A phenylalanine on a loop of the TfoX N-terminal domain-containing protein from Aurantimonas marked the site studied here, where the starting nanobody surrounded it with hydrophobic side chains.

Target sequence: MDEDFLRELFASVPGFRIRRMFGEQGIYAGDRILALVVDGELYLKSDTETDAIYEAEGLRNWHYARTGRSPVRMPYYRMPDAAFDDPDEAERWIALADGASRRAARTKGAAKPKGEPKRPRWGTQTPKA

Starting nanobody: QVQLQESGGGLVQPGGSLRLSCAASGFTFGDGWMSWVRQAPGEGREWVSSIIYDGSSIYYADSVKGRFTIARDNVKNTLYLLMDSLKSDDTAVYYCARLDLDTGKISWGQGTQVTVSS

Predicted structure:
């Protein structure tokens, strides 16, 4: 997928970069993955909090077949086609992916943020406990 | 903690064969996106081959397709790269890498040198 197009699409992402190391494109905010381009299709990072949002829109989950077993469903869903031509929609869906990416980093990361966290660009509010 | 250690590199003549191994620990071996990536002197890193999950999806760069074979052994937790019909352009340090699809974190081995020279 064209890199200038991806840069415009992800313009709201601080520390945006593309990594090419699997024959495909990985899209990052700093060190956290937000999206993958696989076979020319853009998939956004998801998790158990956001899976249902993608499913409700009928968006395709990225999955691999396994011989004699159920497919392996990856935590990625196709970006909606409407978002490619609508910057406000793109920002909304990318914010969902960024939220899922941040949750994954907290769950698996041994390194917690030291001091105050950097100001996030996405508009997802954290409920007050 | 993910740890990857390559072995099996060496000096080989053009047209020869070599098998690289990558011993893996610190994760369930069959549930990641694992890759071989090489770096020739003065060059950037070049993706060579990938195997995803339990081996149902295997990918090769065009430059190695038909000559290289990626394989894995889930009992030994070892990834392999079988290299045939080696050319001087295959001379590089070969790295084993794992992508954690949930975090996007990439773990690298230390690399093993492959030199194809007469």
């Amino acid at each position: 997928m064209d890199e200038d197009f991806l840069r415009e699409l992800f313009a709201s992402v601080p520390g945006f970069r593309i990594r090419r190391m699997f024959g495909e494109q990985g899209i990052y905010a700093g060190d956290r993955i937000l999206a993958l381009v696989v076979d020319g299709e853009l998939y956004l990072k998801s998790d158990t909090e956001t899976d249902a949002i993608y499913e409700a829109e009928g968006l395709r989950n990225w999955h691999y077949a396994r011989t004699g077993r159920s497919p392996v469903r990856m935590p990625y869903y196709r970006m909606p086609d409407a978002a490619f031509d609508d910057p406000d929609e793109a920002e909304r869906w990318i914010a969902l992916a960024d939220g899922a990416s941040r949750r994954a980093a907290r769950t698996k990361g041994a390194a917690k943020p030291k001091g105050e966290p950097k100001r996030p660009r996405w508009g997802t509010q954290t409920p007050k406990a | 903690q993910v740890q990857l250690q390559e072995s099996g590199g060496g000096l080989v003549q053009p047209g020869g064969s070599l098998r690289l191994s990558c011993a893996a620990s610190g994760f369930t071996f069959g549930d990641g996106w694992m890759s071989w990536v090489r770096q020739a002197p003065g060059e950037g890193r070049e993706w060579v081959s990938s195997i995803i999950y339990d081996g149902s999806s295997i990918y090769y760069a065009d430059s190695v397709k038909g000559r290289f074979t990626i394989a894995r052994d889930n009992v030994k937790n070892t990834l392999y790269l079988l290299m045939d019909s080696l050319k001087s352009d295959d001379t590089a340090v070969y790295y084993c890498a794992r992508l954690d699809l949930d975090t996007g974190k990439i773990s690298w081995g230390q690399g093993t040198q492959v030199t194809v020279s007469s």

Nothing was measured: every statement about binding was inferred from predicted structures. Numbering is sequential along each chain, not an antibody scheme.

That phenylalanine, the target's F22, initially met the binder's W33 (CDR1), W47 (framework), L99 and I106 (both CDR3). Each trial swapped binder residues in the working design, the best up to that point.

Trial 1, D54->P with G104->A, ranked far worse. In CDR2, D54 had rested against the target's R66, while G104 in CDR3 had made a backbone hydrogen bond to the target's Y28. The variant could not be placed reliably. Either swap could have restricted its loop's backbone.

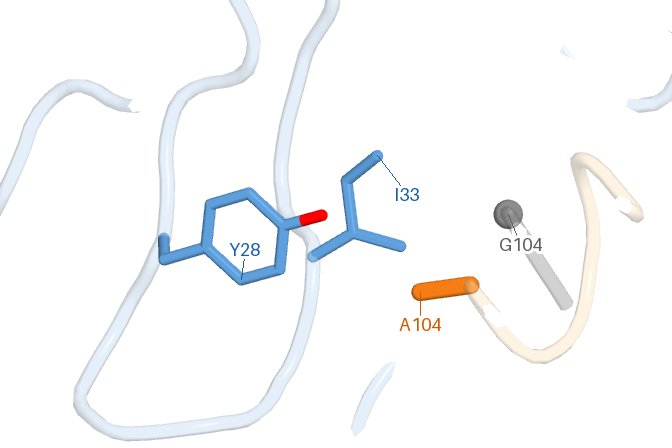
G104->A beside target Y28 and I33, with the old side chain gray, the new one orange and target residues blue. The close-ups each come from a single predicted structure, whose polar contacts are dashed; only those that persist from model to model count as bonds in the text.

Trial 2 combined I52->L and L99->M and ranked about the same, so neither was kept. L52 in CDR2 retained target Y64 and added W62, while M99 still lay against target F22. The binder's L101 lost its packing against target Y76, perhaps offsetting any gain.

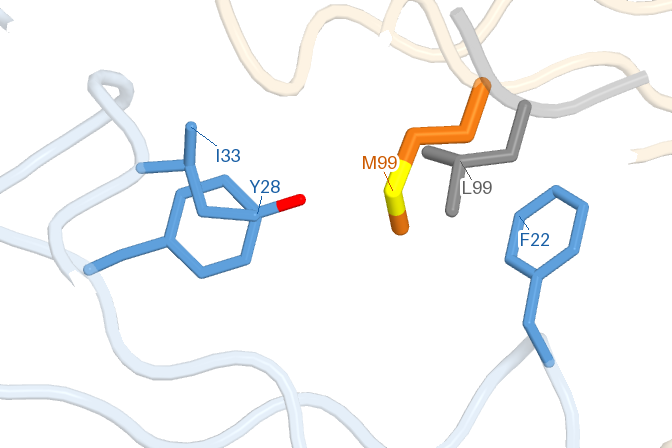
L99->M with target F22, Y28 and I33.

In trial 3, S57->G was computed to be favorable and entered the working design. Serine and glycine alike only grazed target Y64 from this CDR2 position, so the contacts did not explain the gain.

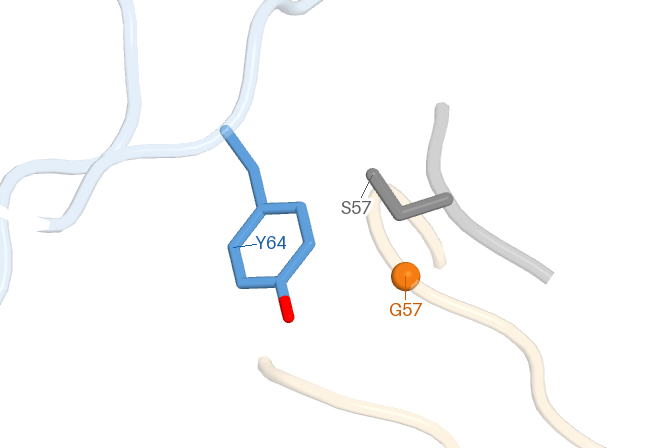
S57->G near target Y64.

Trial 4, S35->A with G55->E, ranked better, and both swaps were carried forward. Position 35 in CDR1 touched target F22 before and after, whereas position 55 in CDR2 had no lasting partner in either form. Removing a hydroxyl beside a nonpolar ring may have helped, but the pose shifted and neither swap was tested alone.

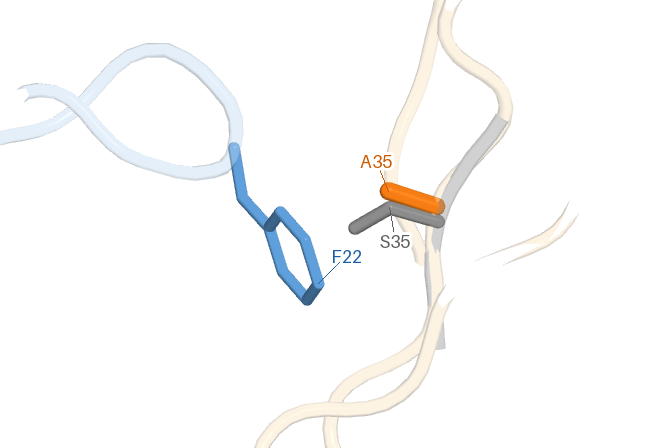
S35->A next to target F22.

The CDR3 swaps R98->N and L101->I ranked worse in trial 5. Position 98 hardly reached target F22 either way. I101 kept the backbone hydrogen bond to target Y76 but, in a shifted pose, leaned on M74 instead of W62 and Y76. Isoleucine branches closer to the backbone than leucine and may have fitted those rings less well.

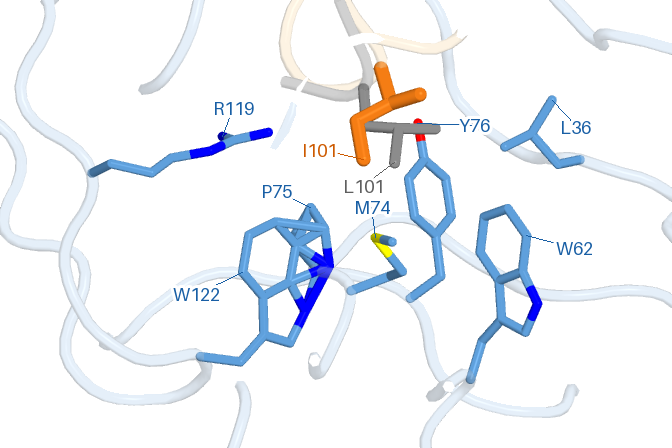
L101->I among target residues including W62, M74, P75 and Y76.

G57->R, in trial 6, was computed to be unfavorable. Where glycine had skimmed target Y64, arginine formed a salt bridge with target D39. However, the binder moved, losing its Y59 hydrogen bond to target Y64 and its L101 packing against target Y76. The new charge pair apparently did not repay what the long side chain disturbed.

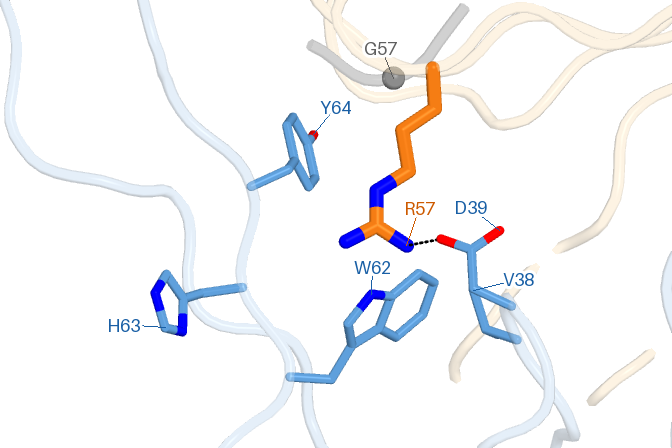
G57->R with target residues including D39, W62 and Y64.

Trial 7 paired L99->D with L101->F and ranked far worse. L99 had covered target M21 and F22, and L101 had met target W62 and Y76; afterward, no dependable pose emerged. Burying a carboxylate against nonpolar residues is usually costly, although the bulkier ring at 101 could also have contributed.

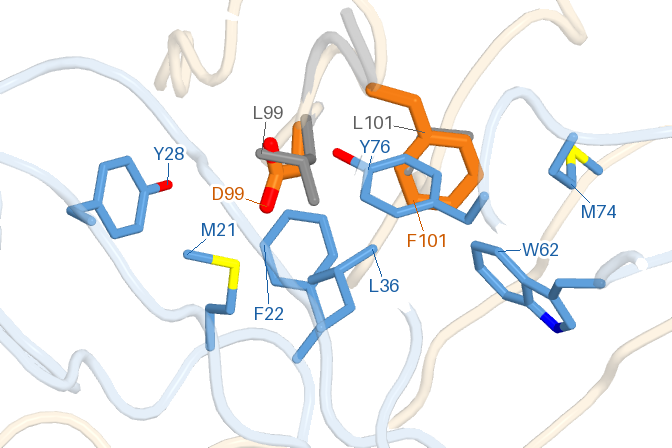
L99->D and L101->F laid onto the earlier design's pose, near target M21, F22, W62 and Y76.

With I52->L and G104->S, trial 8 ranked far worse. I52 had contacted target W62 and Y64, and the G104 backbone had bonded to target Y28, but the variant's placement was uncertain. L52 had been tolerated in trial 2, and both variants replacing G104 lacked a convincing pose. This suggested that position 104 needed glycine's small size or backbone freedom.

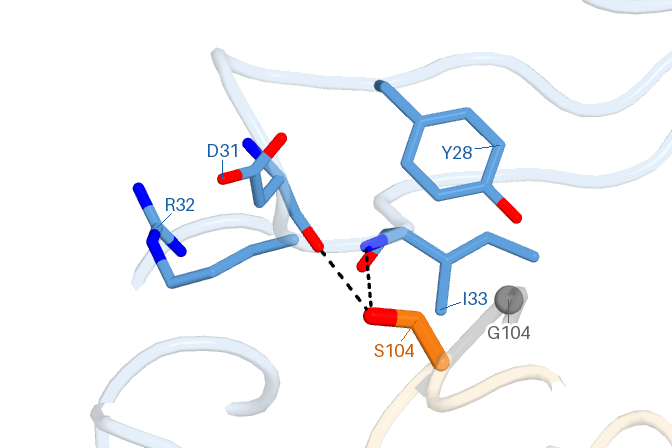
G104->S with target Y28, D31, R32 and I33.

Trial 9, D102->Q, was computed to be roughly neutral and was not adopted. This CDR3 residue exchanged its salt bridge with target K45 for a hydrogen bond and, as the pose shifted, gained contact with target P75. A neutral polar group seemed an adequate substitute for the charge.

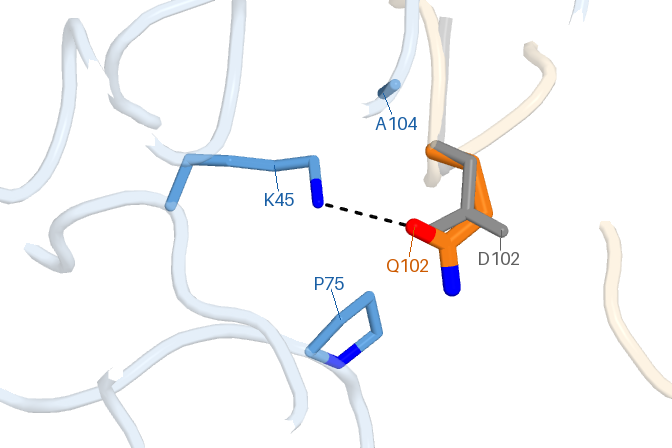
D102->Q beside target K45, P75 and A104.

K105->F left the ranking essentially unchanged in trial 10, so lysine stayed. It had lacked a stable partner, whereas phenylalanine reached from CDR3 to target R119 in an altered pose. An added contact did not by itself make a better design.

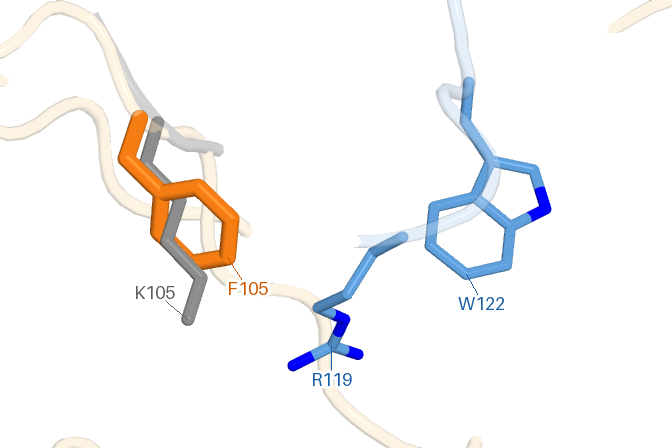
K105->F with target R119 and W122.

Trial 11, W33->H with I106->Y, was computed to be strongly unfavorable. W33 had spanned target F22, E24, L36, V38 and W62; histidine retained only F22. Y106 kept target F22 but traded M21 for R19, R119 and W122. The binder shifted, bringing its S50 onto target F22 and its W108 onto target W122, while its L101 stopped packing against target Y76. These additions apparently could not replace the lost coverage.

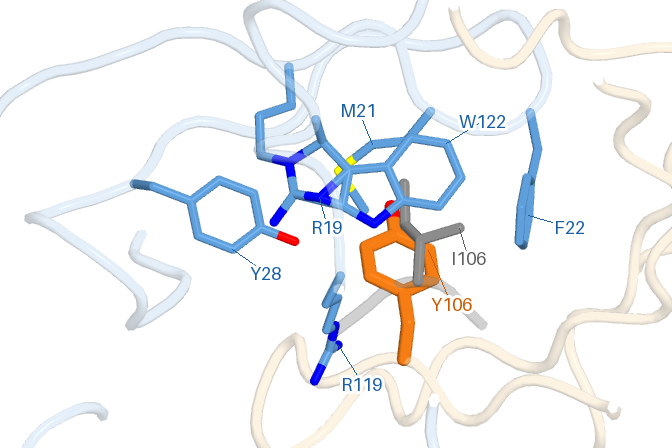
I106->Y among target R19, M21, F22, Y28, R119 and W122.

In trial 12, I52->L and Y53->P together ranked worse. L52 held target W62 but lost Y64, and its CDR2 neighbor at 53 moved from target V72 to Y64. In the changed pose, the binder's Y59 lost hydrogen bonds to target D39 and Y64. Proline may have reshaped the loop.

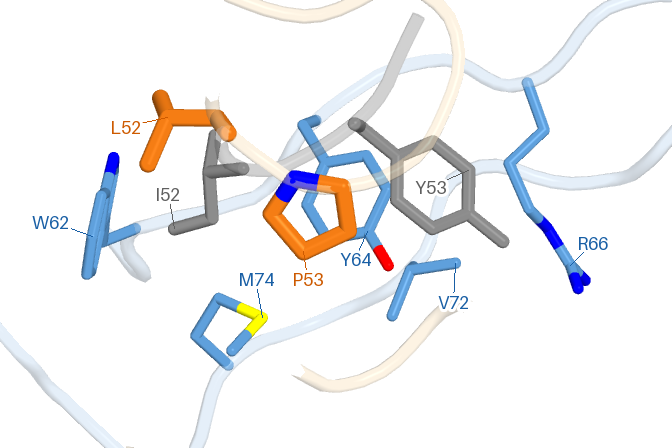
Y53->P and I52->L with target W62, Y64, R66, V72 and M74.

W33->F plus I52->L ranked far worse in trial 13. L52 preserved the contacts with target W62 and Y64, but F33, like histidine earlier, reached only target F22. The pose moved, and the binder's Y59 lost its bond to target D39. Both smaller rings thus pointed to a need for tryptophan's breadth, though neither was tested alone.

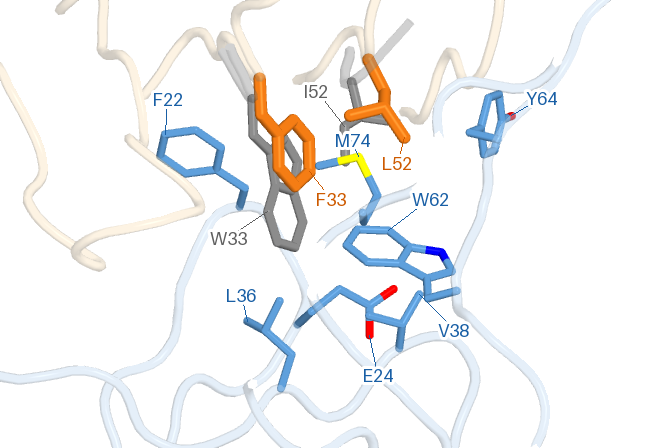
W33->F and I52->L with target residues including F22, E24, L36, W62 and Y64.

Trial 14, Y53->Q with L99->F, ranked better and became the working design. F99 kept target M21 and F22 and extended to I33 and L36, plausibly filling this hydrophobic patch more fully than leucine or methionine. Q53 kept target V72 and added Y64 and R66. As the pose adjusted, the binder's E55 settled against target R66 and hydrogen-bonded to the backbone and side chain of T67. Either swap, or both, could have supplied the gain.

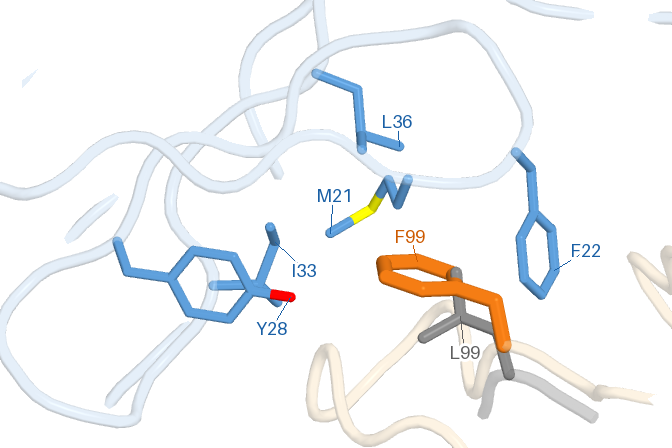
L99->F with target M21, F22, Y28, I33 and L36.

Trial 15 introduced A97->I and D102->S in CDR3 and was computed to be strongly unfavorable. I97 kept target F22 and added W122, while S102 lost the salt bridge and merely brushed target I33, K45 and A104. The shifted binder gained an S50 contact with target F22, but its W47 no longer bonded to that residue's backbone, and its I106 no longer packed there. Crowding around F22, the lost salt bridge, or both may have been responsible.

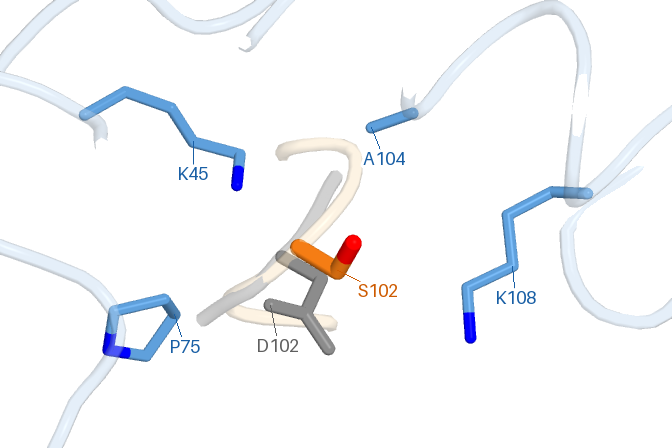
D102->S near target K45, P75, A104 and K108.

The best design overall came from trial 14. It carried S35->A, Y53->Q, G55->E, S57->G and L99->F, had a confidently predicted interface, and ranked far better than the start.

Final sequence: QVQLQESGGGLVQPGGSLRLSCAASGFTFGDGWMAWVRQAPGEGREWVSSIIQDESGIYYADSVKGRFTIARDNVKNTLYLLMDSLKSDDTAVYYCARFDLDTGKISWGQGTQVTVSS

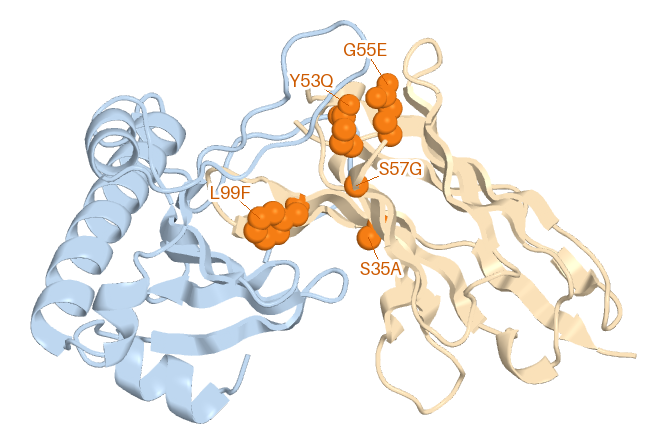
The final complex, with the target pale blue, the binder pale orange and side chains that differ from the start as orange spheres.

Above all, the predictions favored a hydrophobic enclosure for the target's F22: broad aromatics at binder positions 33, 47 and 99, small alanines at 35 and 97, and isoleucine at 106. Elsewhere in CDR3, they favored L101 against target W62 and Y76, glycine at 104 beside target Y28, and D100 and D102 facing target K108 and K45, with glutamine tolerated at 102. In CDR2, the preferred design combined an aliphatic residue at 52 and glycine at 57 with polar Q53, E55 and Y59 along the target loop bearing Y64, R66 and T67.

The swaps to avoid, inferred mostly from paired changes, were a smaller ring at 33, charge at 99, any replacement of glycine at 104, arginine at 57 and proline at 53 or 54. New contacts were not computed to pay off when they came at the expense of the binder's hold on the target's aromatic residues.